Client: The target is the VapC toxin from Treponema, a tRNA-cleaving endonuclease: MKYFLDTNVIIDALKDKTELLRSHFEKVNSTDIYIPSIVIAELEYGALHSSNYERNKSLYELFIKEFAVIPFDRQCCESYGRIRQKLSEKGLVIGSNDMLIAATSITYSAVLVTHNVREFSRIDGLVVEDWLK

The starting nanobody is: DVQLQASGGGSVQAGGSLRLSCVASQNTFDLLSMGWYRQVPGSQRERVALILVYFTRYAGSVEGRFTISRDNAKNSIYLQMNNLKPEDSAVYYCRAEGYGEYWGQGTQVTVSS

The predicted pose of the binder on its target:
């Protein structure tokens, strides 16, 4: 089973703030955990936006170097188009980066780990888990 | 400044067990990545085990035999080494990384046939 981590999950893991998150990480084989490239883009922006770029970049780099990165590539484009079209037909709004992350997750038949279940549950065919619960 | 003190090395026959301990001189909440490395004279240090937050990684040669664990209340990590083999003989070092990088002094592990 492949698990793709959302940005806020990585941030919360680095802060080590909850036993629930710890317990989920301990149950999952670390070789089954992947990081979408869009999530890395969001982490870089977060570091640049923070009061200490070098510190925050160093921290998230420590985390991501231990996991495989999944790019948003040509294969993800069909999933993205279907997601965006279907949401538009329903009049539903979801963030642009969230659509790219969801498309990556669907393309690779992965479980998306996020606490933003309400937003992501609007996407048909996306399997979502909230490791903060 | 963090200092790491490794202990628990020793001599053991093949098939035996040892438990290494590494104690940090102050709280380790800022030390996100901790692990064990080993070195045979004339070779580079190799990573044996890593604990990052709560996930663990192992070198292929020790997987299933070694277990890393962390006790934040004692500012410590441990390496349980089971079914030891002569090729596990080395000086073992603990390492911590977060807002800085810190190495402990080595502890010798010797596994005889």

Where do they meet?

Consultant: On a mostly helical surface of the target, where hydrophobic Phe25, Leu59, Leu62, Phe63 and Phe67 lie among charged residues such as Asp16, Arg22, Arg55, Lys65 and Glu66. Numbering runs sequentially along each chain, without an antibody scheme. All structures and outcomes here are computed predictions, untested by experiment.

Client: The binder's Leu50, in CDR2, packs against the target's Glu66. Is Leu50 to Asp a predicted upgrade or downgrade for binding?

Consultant: A downgrade, with no reliable pose. Asp would put a negative charge beside Glu66, so repulsion is a likely cause.

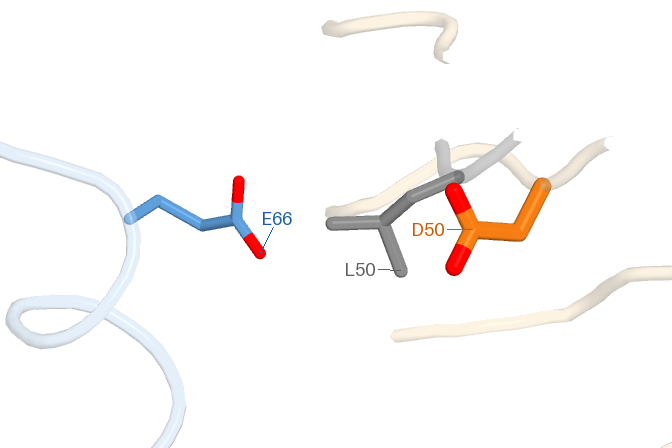
Leu50 to Asp near Glu66, with the old side chain gray, the new one orange and target residues blue. In every panel, a dashed line is a polar contact in that particular model; the text goes by what most predictions agree on, which may be fewer bonds.

Client: Phe55, also in CDR2, rests on the target's Ser30 and Phe67. How does Phe55 to Asp change predicted affinity?

Consultant: It probably lowers it greatly, and the binding mode becomes uncertain. A small, charged side chain seems a poor substitute against an aromatic ring.

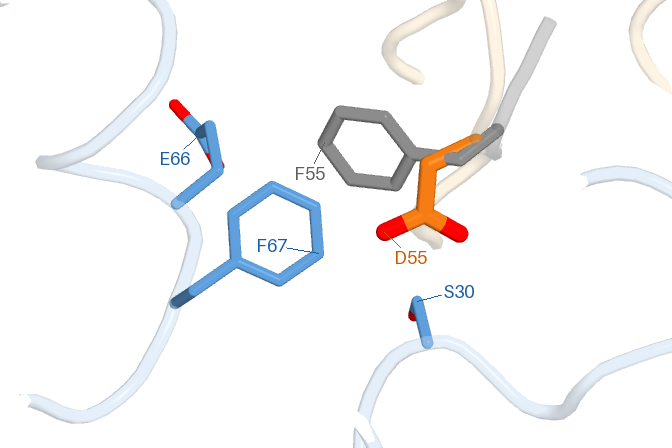
Phe55 to Asp, with the target's Ser30, Glu66 and Phe67.

Client: Arg57 in CDR2 hydrogen-bonds to the backbone of the target's Glu66. Rate the prediction for Arg57 to Lys: helps, hurts or neutral?

Consultant: Helps, making this the best design so far. Lys keeps that bond and adds packing and a salt bridge with Glu66, perhaps because its slimmer tip fits better. The binder's Val53 also gains contact with the target's Leu14.

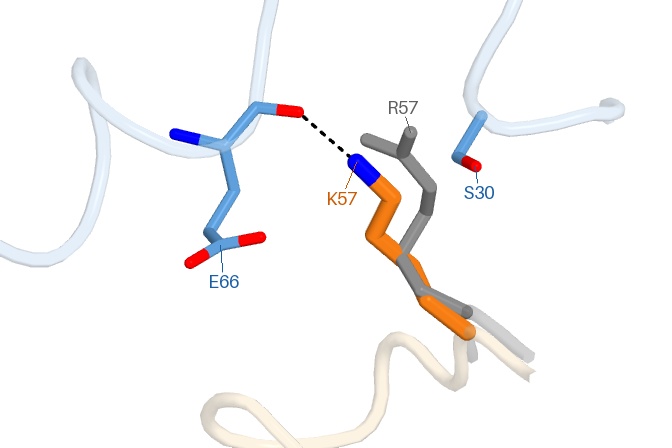
Arg57 to Lys, with the target's Ser30 and Glu66.

Client: In that design, neighboring Thr56 has no steady target contact. Is Thr56 to Asn an expected upgrade or downgrade?

Consultant: A downgrade, so Thr stays. Asn makes no steady contact either. Nearby, the binder's Leu52 loses the target's Leu62, and Val53 trades Leu14 for Phe63, but these shifts don't clearly explain the result.

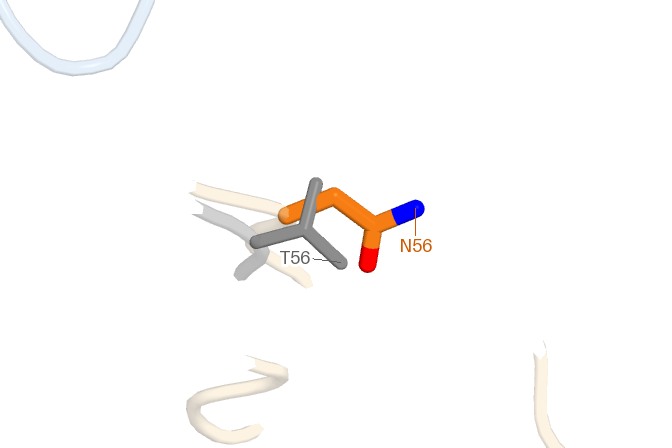
Thr56 to Asn, with no target residue close enough to draw.

Client: The binder's Lys57 holds the target's Glu66 by both backbone and side chain. What does Lys57 to Asn do to modelled affinity?

Consultant: It probably lowers it sharply, leaving no dependable pose. Asn is shorter and uncharged, which suggests that reach and positive charge matter here.

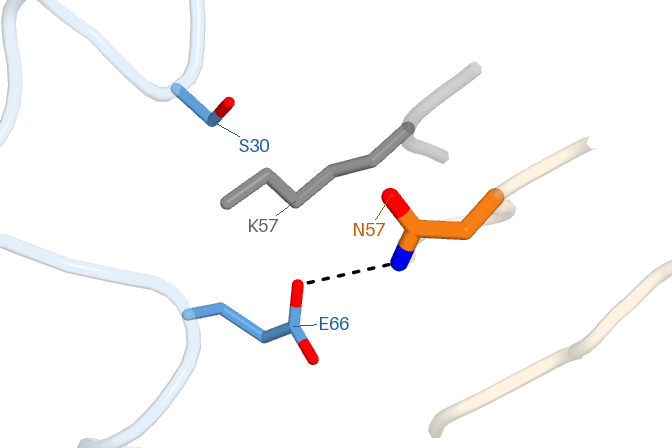
Lys57 to Asn, with the target's Ser30 and Glu66.

Client: Tyr99 in CDR3 packs against the target's Glu54 and Arg55, and hydrogen-bonds to the latter. Should Tyr99 to Glu help, hurt or be neutral?

Consultant: Neutral in the predictions, so it isn't kept. Glu packs against Arg55 and forms a salt bridge with it, but loses Glu54. The new charge pair may only offset the lost ring and hydrogen bond.

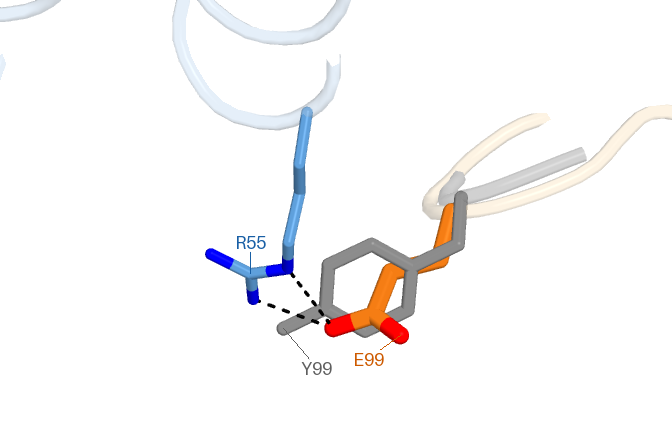
Tyr99 to Glu, with the target's Arg55.

Client: In CDR2, Leu52 touches the target's Leu62, Phe63 and Glu66, while Tyr54 touches Asp16, Arg22 and Phe25. Is Leu52 to Lys with Tyr54 to Gln a computed upgrade or downgrade?

Consultant: A large downgrade, without a trustworthy pose. Both replacements bring polar groups to hydrophobic neighbors, which may be costly, though their effects can't be separated.

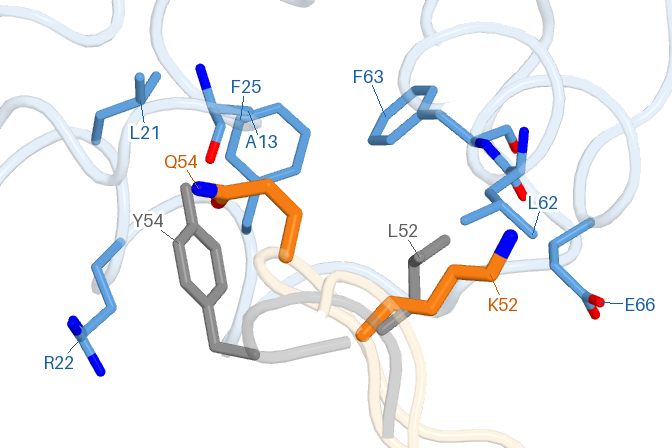
Leu52 to Lys and Tyr54 to Gln, with target residues including Arg22, Phe25, Leu62 and Phe63.

Client: Back to the binder's Tyr99, against the target's Glu54 and Arg55. How does Tyr99 to Gln affect expected affinity?

Consultant: It probably leaves it about unchanged, and Tyr stays. Gln simply packs against Arg55. Since Tyr, Glu and Gln fare alike, neither a ring nor a charge seems essential.

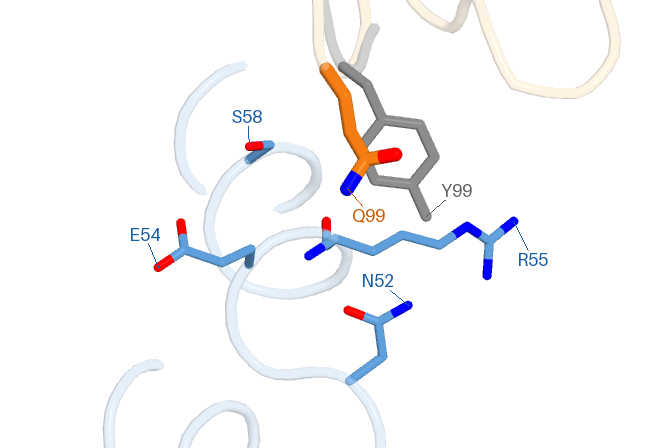
Tyr99 to Gln, with the target's Asn52, Glu54, Arg55 and Ser58.

Client: In the best design so far, Phe55 sits against the target's Phe25, Phe63 and Phe67. How does Phe55 to Ser rate?

Consultant: It is predicted to hurt badly, and no convincing pose emerges. Ser carries no charge, so together with the Asp variant this points to lost hydrophobic bulk as the problem.

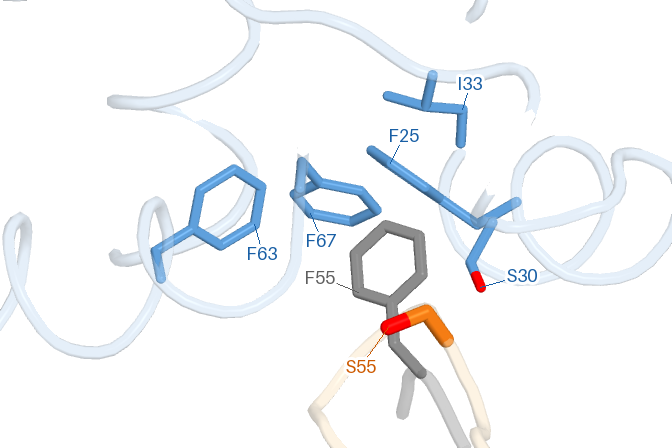
Phe55 to Ser, with target residues including Phe25, Phe63 and Phe67.

Client: Leu32 in CDR1 covers the target's Leu59 and Leu62, and Phe55 faces that aromatic cluster. Is Leu32 to Pro with Phe55 to Gln a predicted upgrade or downgrade?

Consultant: A large downgrade, with the placement unresolved. Pro may distort CDR1, and Gln brings a polar amide among the rings. Either or both could be responsible.

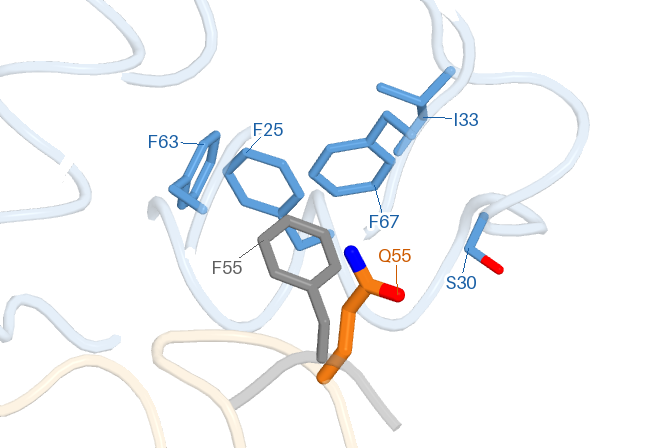
Phe55 to Gln, with target residues including Phe25, Phe63 and Phe67.

Client: From the same residues and contacts, how does Leu32 to Ile with Phe55 to Ile change predicted affinity?

Consultant: It probably raises it greatly, and this becomes the best design so far. Ile32 still covers the target's Leu59 and Leu62, and Ile55 still meets Phe25, Phe63 and Phe67, while the binder's Leu52 loses Leu62. The contacts alone don't explain the gain. Branched hydrophobic side chains may fit more snugly, but neither replacement can be credited separately.

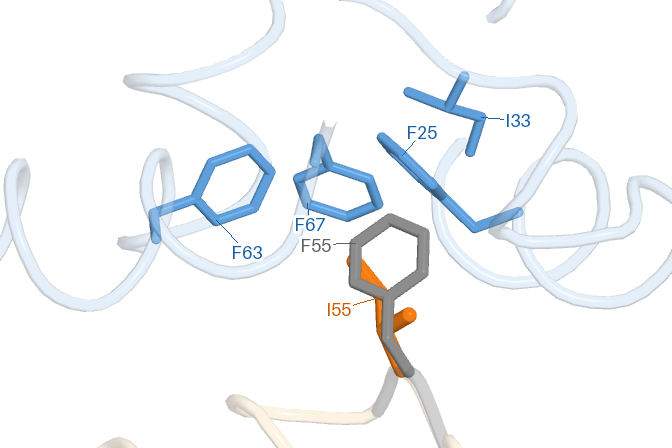
Phe55 to Ile, with the target's Phe25, Ile33, Phe63 and Phe67.

Client: The binder's Leu52 now touches the target's Phe63 and Glu66. Does Leu52 to Pro help, hurt or leave things level?

Consultant: It hurts severely in the predictions, and the pose is in doubt. Pro has less reach and no backbone NH, so it could both forfeit packing and distort CDR2.

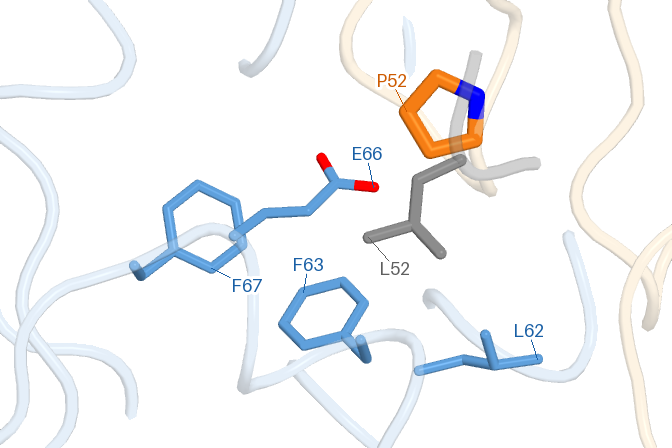
Leu52 to Pro, with the target's Leu62, Phe63, Glu66 and Phe67.

Client: Glu101 in CDR3 makes no lasting target contact. Is Glu101 to Gly an expected upgrade or downgrade?

Consultant: Neither; a sideways move that isn't kept. Gly makes no steady contact either, which may explain the tolerance. Elsewhere, the target's Leu62 gains the binder's Leu52 but loses Ile32 and Glu97, and the binder's Asp30 loses its salt bridge to the target's Arg55.

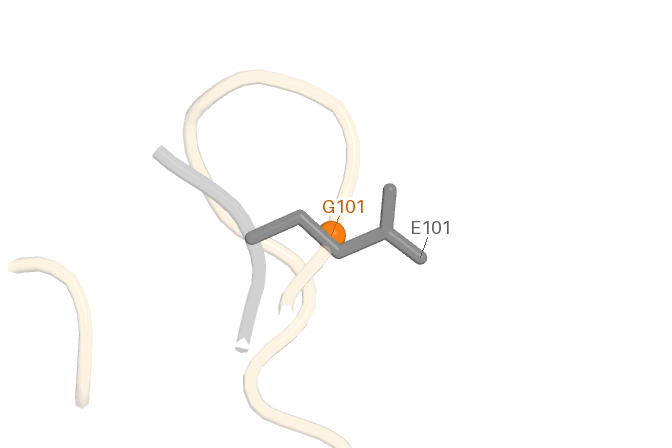
Glu101 to Gly, with no target residue near enough to show.

Client: The binder's Tyr54 lies against the target's Asp16, Arg22 and Phe25. What does Tyr54 to Phe do to computed affinity?

Consultant: It probably raises it, giving a new best design so far. Phe keeps those contacts and adds the target's Ala13. Without the hydroxyl, the ring may settle more easily into this partly nonpolar spot.

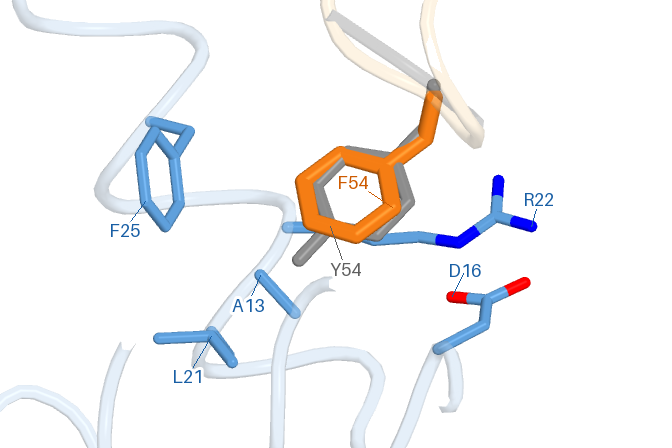
Tyr54 to Phe, with the target's Ala13, Asp16, Leu21, Arg22 and Phe25.

Client: Glu97 in CDR3 packs against the target's Leu62 and forms a salt bridge with Lys65. What is the predicted rating for Glu97 to Leu?

Consultant: It hurts greatly, and no pose is well supported. Leu might suit Leu62, but it can't pair with Lys65, so the salt bridge appears important.

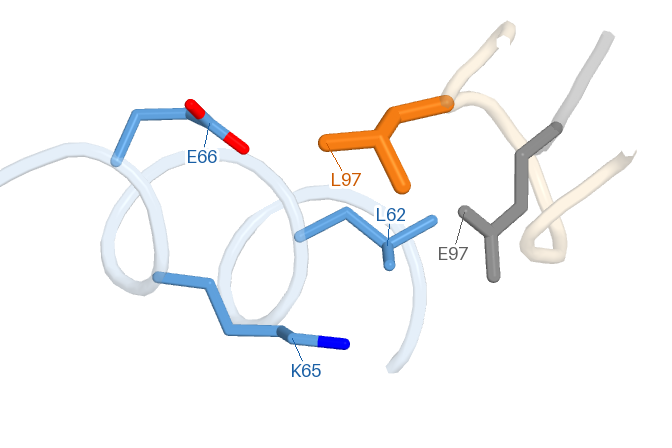
Glu97 to Leu, with the target's Leu62, Lys65 and Glu66.

Client: The binder's Lys57 touches the target's Ser30 and bonds to Glu66, while Glu97 meets Leu62 and Lys65. Is Lys57 to Phe with Glu97 to Gln a modelled upgrade or downgrade?

Consultant: A large downgrade, and the binder shifts. Phe57 packs against the target's Phe25, Ser30, Ile33 and Phe67, while Gln97 only grazes Leu62, Lys65 and Glu66. The binder's Phe54 loses Phe25, and Ile55 loses Phe63. New packing and hydrogen bonds apparently can't repay the lost salt bridges, though neither replacement is tested alone.

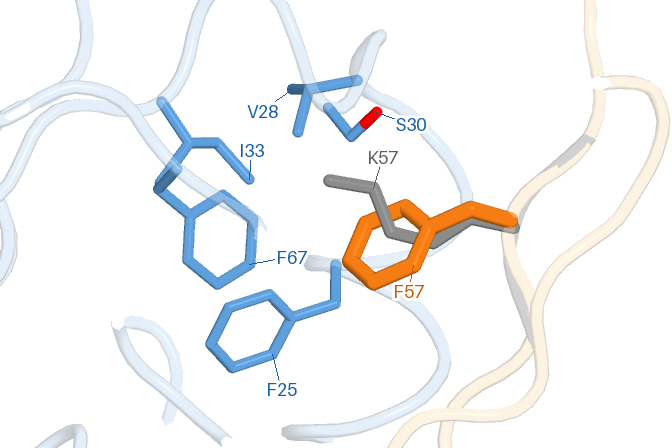
Lys57 to Phe, with the target's Phe25, Val28, Ser30, Ile33 and Phe67.

Client: Ser33 in CDR1 just brushes the target's Leu62. How does Ser33 to His change expected affinity?

Consultant: It probably leaves it much the same, so Ser stays. His packs against the target's Leu62, Lys65 and Glu66 and hydrogen-bonds to Glu66, while the binder's Leu52 gains Phe67. The cost of shedding water from these polar groups may cancel the benefit.

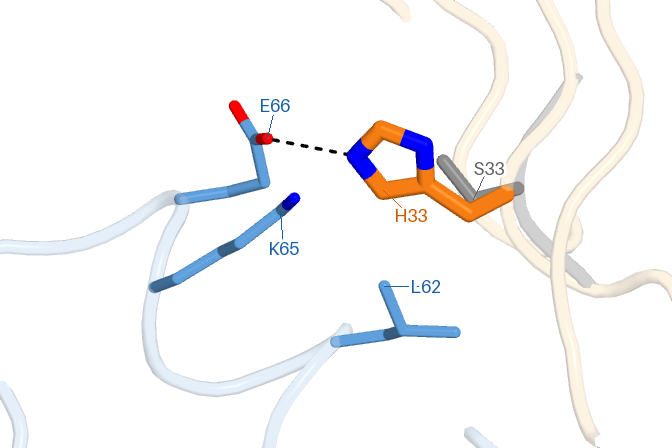
Ser33 to His, with the target's Leu62, Lys65 and Glu66.

Client: Which design comes out best overall?

Consultant: The one carrying Arg57 to Lys, Leu32 to Ile, Phe55 to Ile and Tyr54 to Phe. It is predicted to bind far better than the start, with a confidently modelled interface: DVQLQASGGGSVQAGGSLRLSCVASQNTFDLISMGWYRQVPGSQRERVALILVFITKYAGSVEGRFTISRDNAKNSIYLQMNNLKPEDSAVYYCRAEGYGEYWGQGTQVTVSS

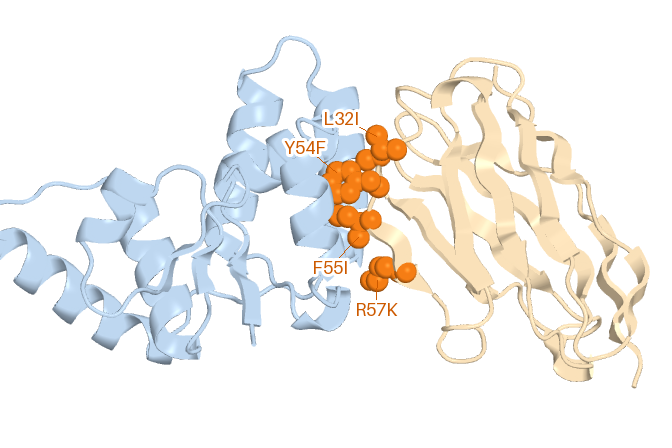
The final complex, with the target pale blue, the binder pale orange and side chains that differ from the start as orange spheres.

Client: What does this target want from a binder?

Consultant: The predictions favor hydrophobic packing flanked by matched charges. CDR2 supplies much of the packing: Ile55 against the target's Phe25, Phe63 and Phe67, Leu52 against Phe63, and Phe54 against Ala13, Asp16, Arg22 and Phe25. In CDR1, Ile32 covers the target's Leu59 and Leu62, though its advantage is seen only together with Ile55.

For charges, they favor the binder's Lys57 facing Glu66 and Glu97 facing Lys65. The binder's Arg47 and Asp30 also form salt bridges, with Glu66 and Arg55 respectively, but neither is varied. Binder positions 33, 99 and 101 tolerate the replacements tried, so extra contacts need not bring a gain.

The predictions argue against small polar residues at binder position 55, Asp at 50, Pro at 52, Asn at 56, and removing the charge at 57 or 97.